Our target is the bacterial nucleoid-associated protein G3M56_009960, with this sequence: MNIAKMMKQAQQMQKQMGEMQEKLAAEQVEASVGGGKVTVTATGGGDVVAIKIDKSVVDPEDTEFLEDLILSGVQAAISKGRERAEGEMKKITGGMGLPGMGF

Our binder is a nanobody, and it starts out like this: QVQLVESGGGLVQAGGSLRLSCAASGFTSSIILRRWYRQAPGKEREWVAAIFWEGGETYYADSVKGRFTISRDNAKNTVYLQMNSLKPEDTAVYYCNVLLEDDDGRPVSYWGQGTQVTVSA

In silico complex, binder last:
């Protein structure tokens, strides 16, 4: 087995993983809560980029509940984006995690 | 005419349990969610729990998570608040609330008269 060849392949795999991680971190997903009354869009990297709120749950006398509902949507969207990015990376590695790669 | 009637309040020792009920009548449509609030003497009214009518999703204020459970019985048009592990800090008048959707898709809410819960040390 050629050690220099193995090291070159490992370096190229590391570069490809880094490029894919950046791409997946930018890709968007949506999550909905409250029966669809709040929809949040987030990236795989955890950035929240959009929130949509149905006016039927916008009650000026109940901002505490609305805040909790929105927070739930944000957490769901961030979690979904992370799970999607991890799942796509797992497909690229063949479902066989490499020690120390963080997938 | 929408009417909400709370019941089940009372005096209970710390660590005890109560179940509140809120029976509703007089509305026909478009229930978005049912909520519980409470107001202690000298304090602002605070939200406690909510349940979405469609799908049954539930939400809780941090102060009651793990101790209180909101539930519903659609056949009786009634929501419940099961309150476990009660603390003196839970002493308040508890109000139920319904959030309806009007013809324009806007929220309209209605309140009950309240039921007193007192938790003694």
């Amino acid at each position: 087995m050629n050690i220099a060849k193995m090291m070159k392949q490992a370096q190229q795999m590391q570069k490809q993983m880094g490029e894919m991680q950046e791409k997946l971190a930018a890709e968007q997903v949506e999550a909905s809560v409250g029966g669809g009354k709040v929809t949040v869009t987030a990236t795989g990297g955890g950035d929240v980029v959009a929130i949509k709120i149905d006016k039927s749950v916008v009650d000026p006398e109940d901002t505490e509940f609305l805040e909790d509902l929105i927070l739930s949507g944000v957490q769901a969207a961030i979690s979904k984006g992370r799970e999607r990015a991890e799942g796509e990376m797992k497909k690229i590695t063949g479902g066989m995690g490499l020690p120390g790669m963080g997938f | 005419q929408v009417q909400l009637v709370e019941s089940g309040g009372g005096l209970v020792q710390a660590g005890g349990s109560l179940r509140l009920s809120c029976a509703a009548s007089g509305f026909t449509s478009s229930i978005i969610l049912r909520r519980w609030y409470r107001q202690a003497p000298g304090k602002e009214r605070e939200w406690v729990a909510a349940i979405f009518w469609e799908g049954g999703e539930t939400y809780y204020a941090d102060s009651v998570k793990g101790r209180f459970t909101i539930s519903r019985d659609n056949a009786k048009n009634t929501v419940y608040l099961q309150m476990n592990s009660l603390k003196p800090e839970d002493t308040a008048v508890y109000y139920c609330n319904v959030l309806l959707e009007d013809d324009d898709g806007r929220p309209v809410s209605y309140w009950g008269q309240g039921t007193q819960v007192t938790v003694s040390a």

Both chains are numbered sequentially, so these are not standard antibody numbers. On the target, the site combines a helix carrying hydrophobic Phe65 and Leu69, a turn at Gly34 and Gly35 with Lys37 nearby, and a largely polar loop from Asp54 to Asp62. All three CDRs and part of the nanobody's framework reach it.

The structures and outcomes you will see are all computed predictions, and none is measured. We compare each mutant with the parent, the best design so far, and keep its edits only if it does better.

We begin with two nanobody edits, Leu33 to Ala and Phe52 to Tyr. Both original residues rest on the target's Phe65, and Phe52 also meets its Gly34, Val57 and Leu69. The modelled interface deteriorates. The mutant has no reliable placement, so we cannot read its contacts. A hydroxyl may be unwelcome in this greasy patch, but we cannot separate the two edits.

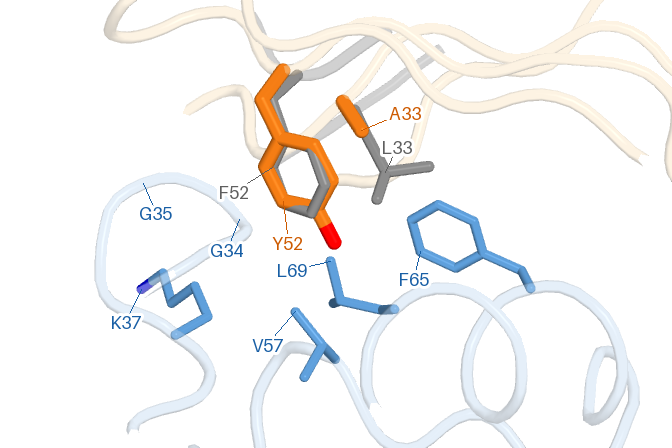
Leu33 to Ala and Phe52 to Tyr, with old side chains in gray, new ones in orange, and target residues, including Phe65 and Leu69, in blue. In every panel, a dashed line is a polar contact in that particular model; the text goes by what most predictions agree on, which may be fewer bonds.

Now take Ile32 to Thr in CDR1, where the isoleucine leans on the target's Ser56. The modelled interface is essentially unchanged. Threonine only grazes the target's Lys37, Ser56 and Val57, while the binder's Glu101 gains a hydrogen bond to Ser56 but sits near the target's like-charged Asp54. Gains and losses may cancel.

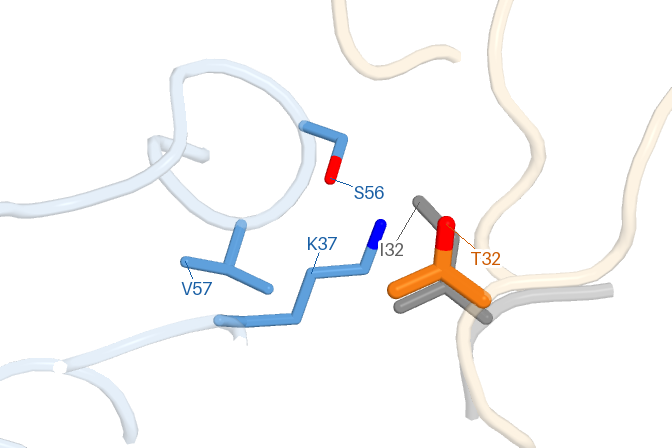
Ile32 to Thr, beside the target's Lys37, Ser56 and Val57.

In CDR3 we try Glu101 to Gln and Arg106 to Gln. The glutamate forms a salt bridge with the target's Lys37 and touches its Ser56, and the arginine lies against its Lys55, positive beside positive. The modelled interface holds steady. Both glutamines make only faint contact, so perhaps losing an attraction offsets relieving a repulsion.

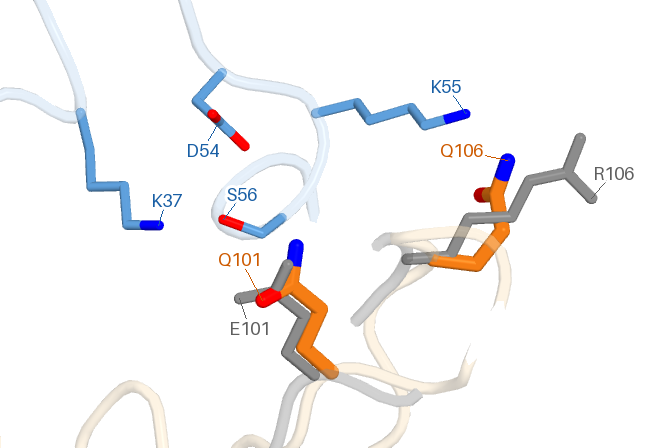
Glu101 to Gln and Arg106 to Gln, near the target's Lys37, Lys55 and Ser56.

The next mutant pairs Leu99 to Tyr with Glu101 to Arg. Leu99 skims the target's Ser56, Val57 and Asp59, and Glu101 has that salt bridge. Here the modelled interface deteriorates, and the pose is uncertain. Arginine might repel the target's Lys37, though the tyrosine could also contribute.

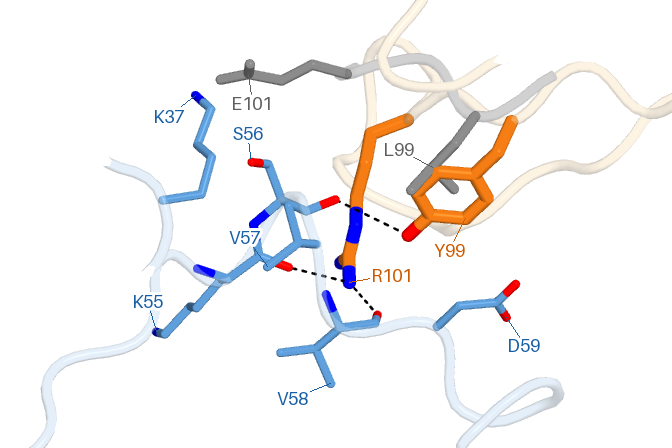
Leu99 to Tyr and Glu101 to Arg, with the target's Lys37 and Lys55 through Asp59.

Over in CDR2, we change Phe52 to Met and Tyr59 to Arg. Both rings contact the target's Phe65 and Leu69, and Tyr59 also touches its Ser72 and hydrogen-bonds to its Gly34 backbone. The modelled interface deteriorates. We have no trustworthy contacts, but two flexible chains, one charged, plausibly cover a hydrophobic surface less well.

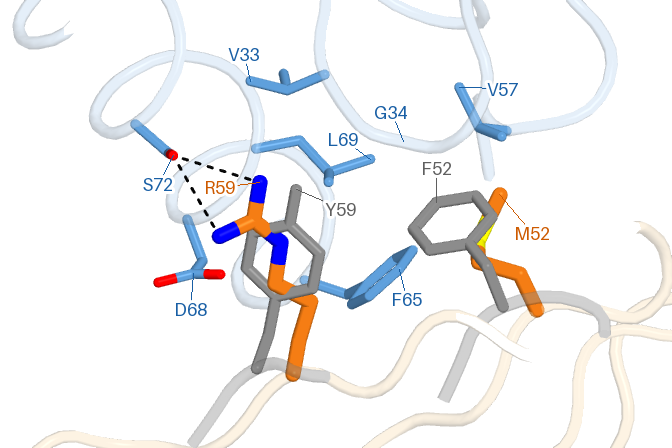
Phe52 to Met and Tyr59 to Arg, by the target's Gly34, Phe65, Leu69 and Ser72.

What about Arg35 to Gly? This CDR1 arginine makes salt bridges to the target's Asp59 and Asp62. The modelled interface deteriorates sharply, leaving no convincing pose. Since this is a single edit, we can assign the loss to this position. Glycine offers those aspartates no charge partner, and it may also loosen the nanobody's strand.

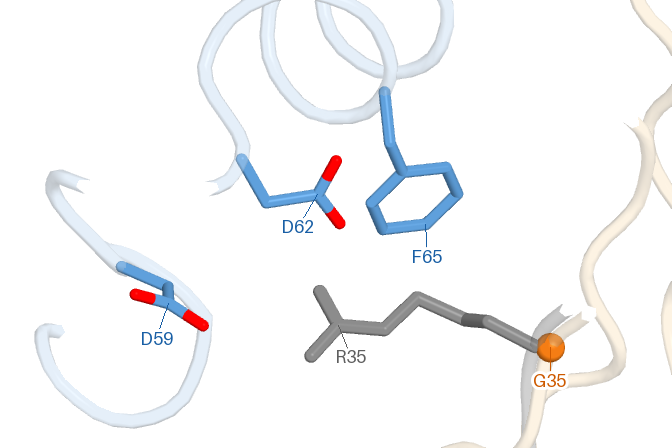
Arg35 to Gly, overlaid on the parent's pose, with the target's Asp59, Asp62 and Phe65.

Next comes Tyr59 to Ile, replacing the ring that lies on the target's helix and bonds to its Gly34 backbone. The modelled interface improves, and this mutant becomes the parent. Isoleucine gives up the hydrogen bond and sits against the target's Phe65. Around it, the binder's Arg35 reaches Phe65 too, and its Trp47 and Glu57 gain hydrogen bonds to the target's Asp68 and Gly35 backbone, respectively, although Phe52 leaves the target's Val57. A compact hydrophobic side chain may let its neighbours settle better.

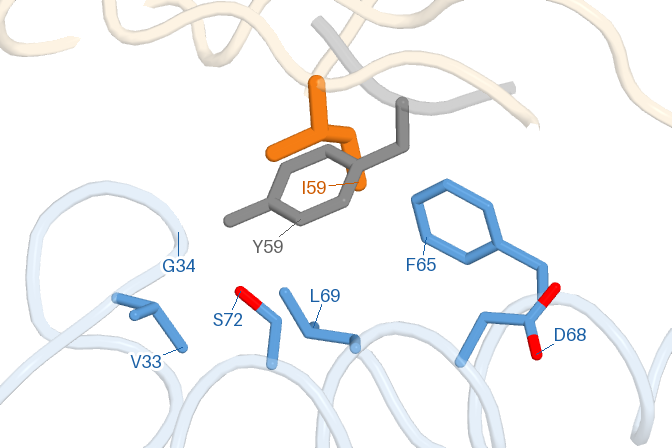
Tyr59 to Ile, facing the target's Gly34, Phe65, Asp68 and Leu69.

On this parent we make Ile32 to Asn and Glu57 to Leu. Ile32 touches the target's Ser56, while Glu57 lies along its Val33 and Gly34 and hydrogen-bonds to the backbone of its Gly34 and Gly35. The modelled interface deteriorates badly. No dependable pose emerges. Leucine cannot make those bonds, which is one likely cost, and asparagine may add another.

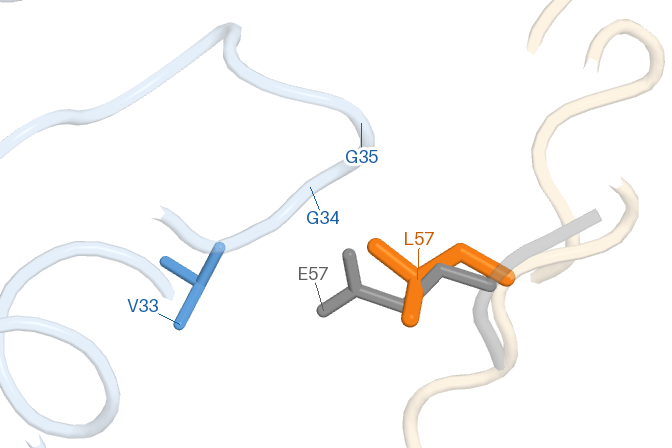
Glu57 to Leu, overlaid on the parent's pose, at the target's Val33, Gly34 and Gly35.

Now we combine Phe52 to Tyr with Gly105 to Asp. Phe52 currently contacts the target's Gly34, Lys37, Phe65 and Leu69, and Gly105 bonds backbone to backbone with its Ser56. We get a large deterioration of the modelled interface, with no clear placement. Both mutants carrying Tyr52 have now lost ground, but neither isolates it, and a side chain at 105 could disturb the backbone pairing.

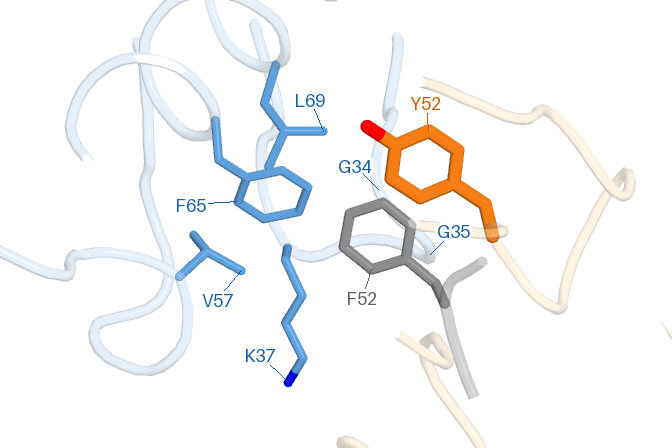
Phe52 to Tyr, among the target's Gly34, Lys37, Phe65 and Leu69.

Consider Arg35 to Trp together with Leu99 to Tyr. The arginine bridges the target's Asp59 and Asp62 and touches its Phe65, while the leucine brushes its polar loop. The modelled interface deteriorates steeply, and the contacts cannot be trusted. Given the glycine result, the missing positive charge is a reasonable suspect, though two bulky rings might also crowd the site.

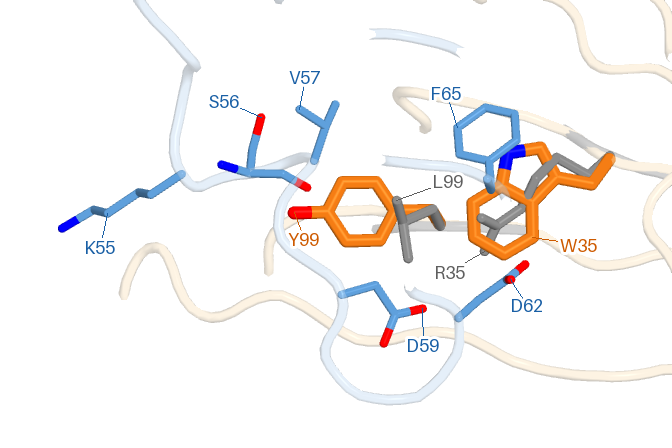
Arg35 to Trp and Leu99 to Tyr, overlaid on the parent's pose, near the target's Asp59, Asp62 and Phe65.

Then we have Ile59 to Ser and Asp104 to Asn. Ile59 rests on the target's Phe65, and Asp104 has a backbone hydrogen bond with its Lys55. The modelled interface deteriorates greatly, and the nanobody finds no definite position. Asparagine could in principle keep a backbone bond, so I suspect the small, polar serine, without being able to prove it.

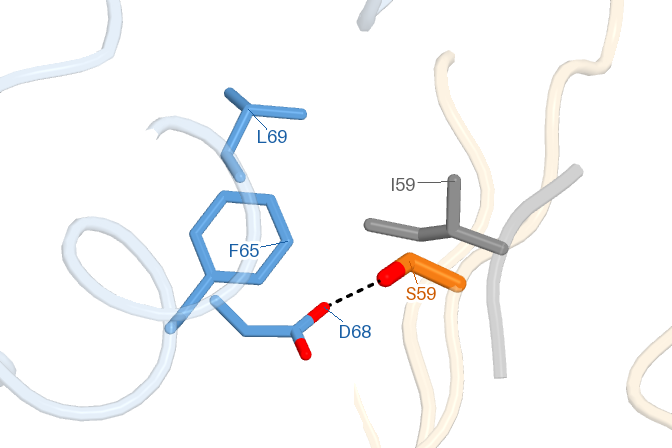
Ile59 to Ser, opposite the target's Phe65, Asp68 and Leu69.

Our next mutant carries Ile32 to Thr and Leu99 to Phe. Ile32 contacts the target's Ser56, and Leu99 scarcely reaches the same loop. The modelled interface comes out about level, so the parent stays. Threonine keeps the Ser56 contact, and phenylalanine spreads over the target's Val57, Val58 and Asp59. However, the binder's Asp104 and Gly105 lose their backbone bonds, and its Phe52 leaves the target's Phe65. The new packing seems to be traded for the old contacts.

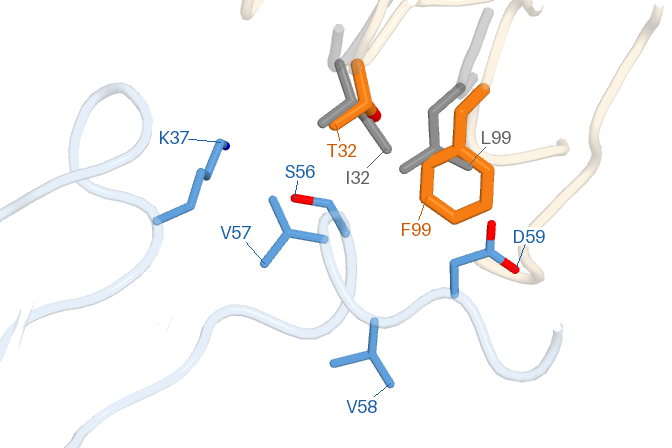
Ile32 to Thr and Leu99 to Phe, along the target's Lys37 and Ser56 through Asp59.

Now for Ser29 to Phe in CDR1 and Leu100 to Arg in CDR3. Neither original residue contacts the target consistently. The modelled interface improves, and we carry both edits forward. The new residues make no lasting contact either. Elsewhere, the binder's Arg35 loses its bridge to the target's Asp59, Phe52 comes off the target's Phe65, and acidic groups on the two chains draw together. The contacts do not explain this gain.

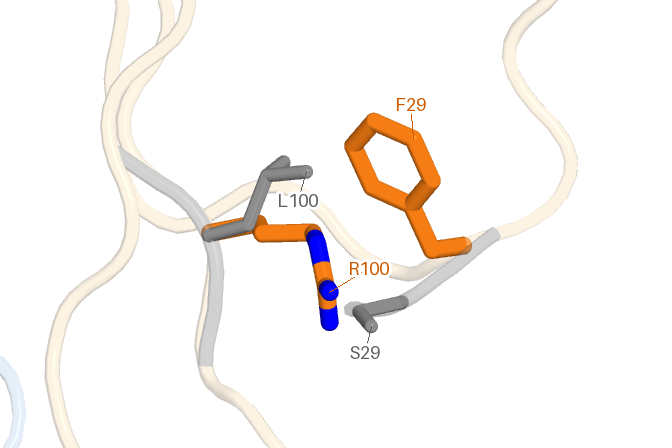
Ser29 to Phe and Leu100 to Arg, with no target residue close enough to draw.

From there we try Glu57 to Asp and Glu101 to Leu. Glu57 touches the target's Val33 and bonds to its Gly34 and Gly35 backbone. Glu101 pairs with the target's Lys37, touches its Ser56 and lies near its Asp54. The modelled interface deteriorates. Aspartate keeps only the Gly35 bond, leucine keeps only the Ser56 contact, and the binder's Asp104 and Gly105 lose their backbone bonds. Shorter reach and a looser CDR3 may both matter, even though Arg35 regains the target's Asp59.

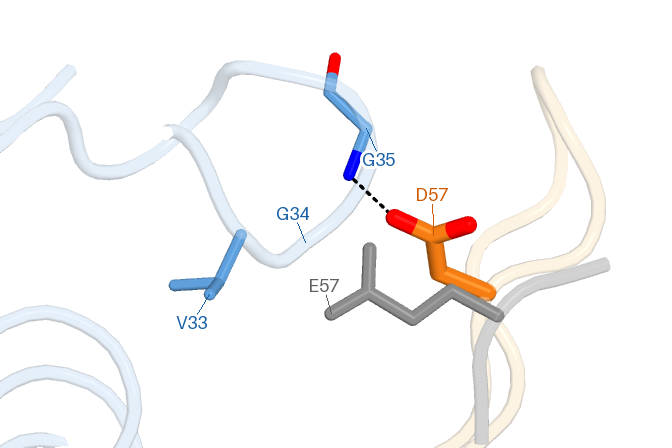
Glu57 to Asp, next to the target's Val33, Gly34 and Gly35.

Ile32 to Val trims a side chain that now touches the target's Lys37 and Ser56. The modelled interface neither improves nor deteriorates appreciably. Valine just brushes those residues and the target's Val57. As with threonine, close packing here appears dispensable.

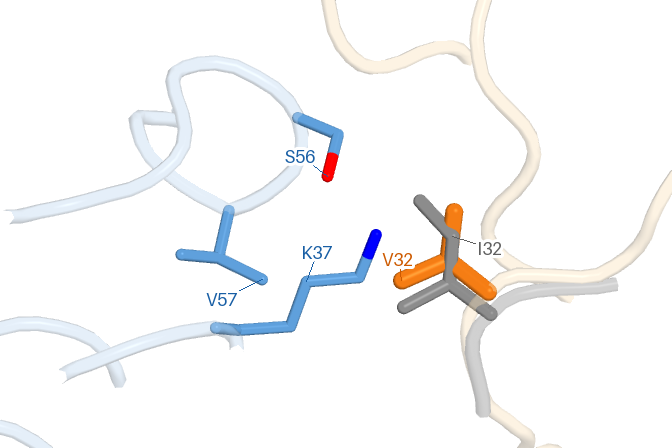
Ile32 to Val, beside the target's Lys37, Ser56 and Val57.

Back in CDR3, we make Leu99 to Met and Pro107 to Asn. The leucine grazes the target's Ser56, and the proline nestles against its Ser56, Val58 and Asp59. The modelled interface deteriorates severely, with no credible pose to inspect. Losing proline probably costs both packing and loop stiffness, although methionine may share the blame.

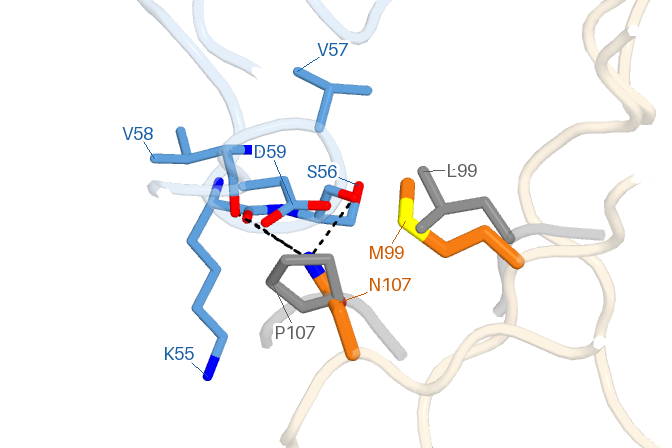
Leu99 to Met and Pro107 to Asn, with the target's Lys55 through Asp59.

Next we pair Leu33 to Ala with Ser109 to Asn. Leu33 lies on the target's Phe65, and Ser109 only just reaches its Asp59. The modelled interface improves, so both edits enter the parent. Alanine has no persistent contact, but asparagine hydrogen-bonds to Asp59. The binder's Phe52 also returns to Phe65, and its Glu101 bonds to the target's Ser56. Either edit could help. Since Ala33 is acceptable here, Tyr52 looks the likelier problem in our first mutant, though the parents differ.

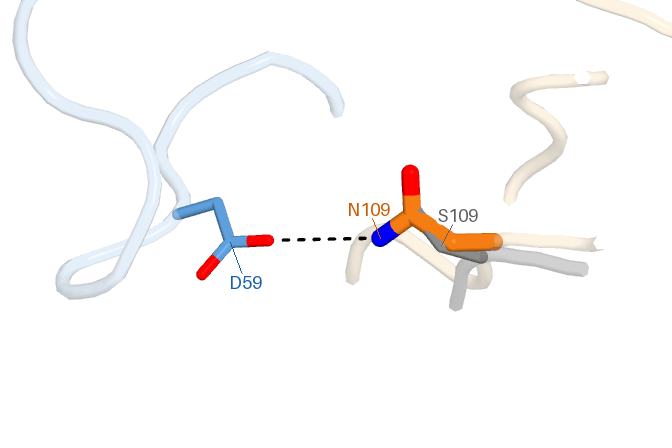
Ser109 to Asn, with the target's Asp59.

Now take Arg106 to Pro, where the arginine lightly touches the target's Lys55 and Ser56. The modelled interface deteriorates by a wide margin. Proline instead skims the target's Val58 and Pro60, and the binder's Glu101, Asp104 and Gly105 lose their hydrogen bonds to that loop. Glutamine is tolerated here in an earlier double mutant, so proline's constraint on the backbone is the likely cause.

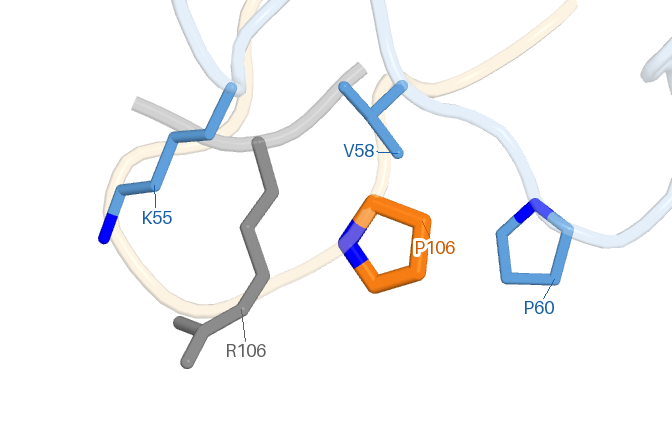
Arg106 to Pro, near the target's Lys55, Val58 and Pro60.

The best design therefore carries Ser29 to Phe, Leu33 to Ala, Tyr59 to Ile, Leu100 to Arg and Ser109 to Asn. Its modelled interface is greatly improved over the start, although the prediction is only moderately confident. Here is its sequence: QVQLVESGGGLVQAGGSLRLSCAASGFTFSIIARRWYRQAPGKEREWVAAIFWEGGETIYADSVKGRFTISRDNAKNTVYLQMNSLKPEDTAVYYCNVLREDDDGRPVNYWGQGTQVTVSA

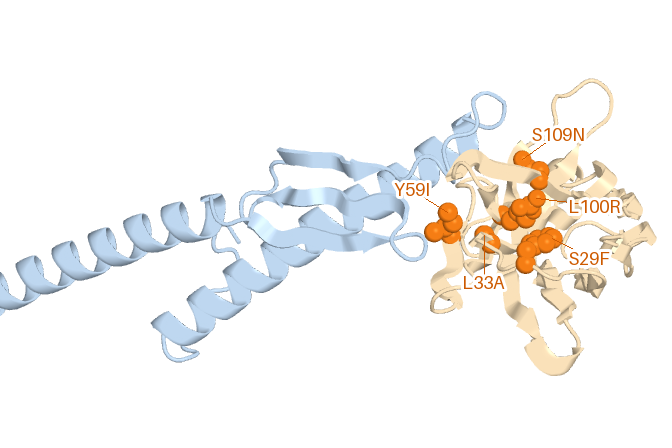
The whole final complex, with the target in pale blue, the binder in pale orange, and side chains that differ from the start as orange spheres.

So what does this target want? Over its Phe65 and Leu69, the predictions favor hydrophobic cover from the binder's Phe52 and a compact Ile59, with Trp47 and Ala50, both untested, alongside. At the target's acidic residues, they favor Arg35 pairing with Asp62, supported by the untested Tyr37, and Asn109 bonding to Asp59. For the target's glycine turn, they favor a long hydrogen-bond acceptor, the binder's Glu57. Along the target's Lys55 and Ser56, they favor a CDR3 that keeps Gly105 and Pro107 and can offer backbone hydrogen bonds.

There is some freedom on the binder: position 32 takes threonine or valine, and the charges at 101 and 106 can be removed together. Phe29 with Arg100, and Ala33 with Asn109, are supported only as pairs. The predictions argue most clearly against removing Arg35 or putting proline at 106. More tentatively, because the evidence comes from double mutants, they disfavor serine or arginine at 59, tyrosine at 52 or 99, and a shorter or nonpolar residue at 57.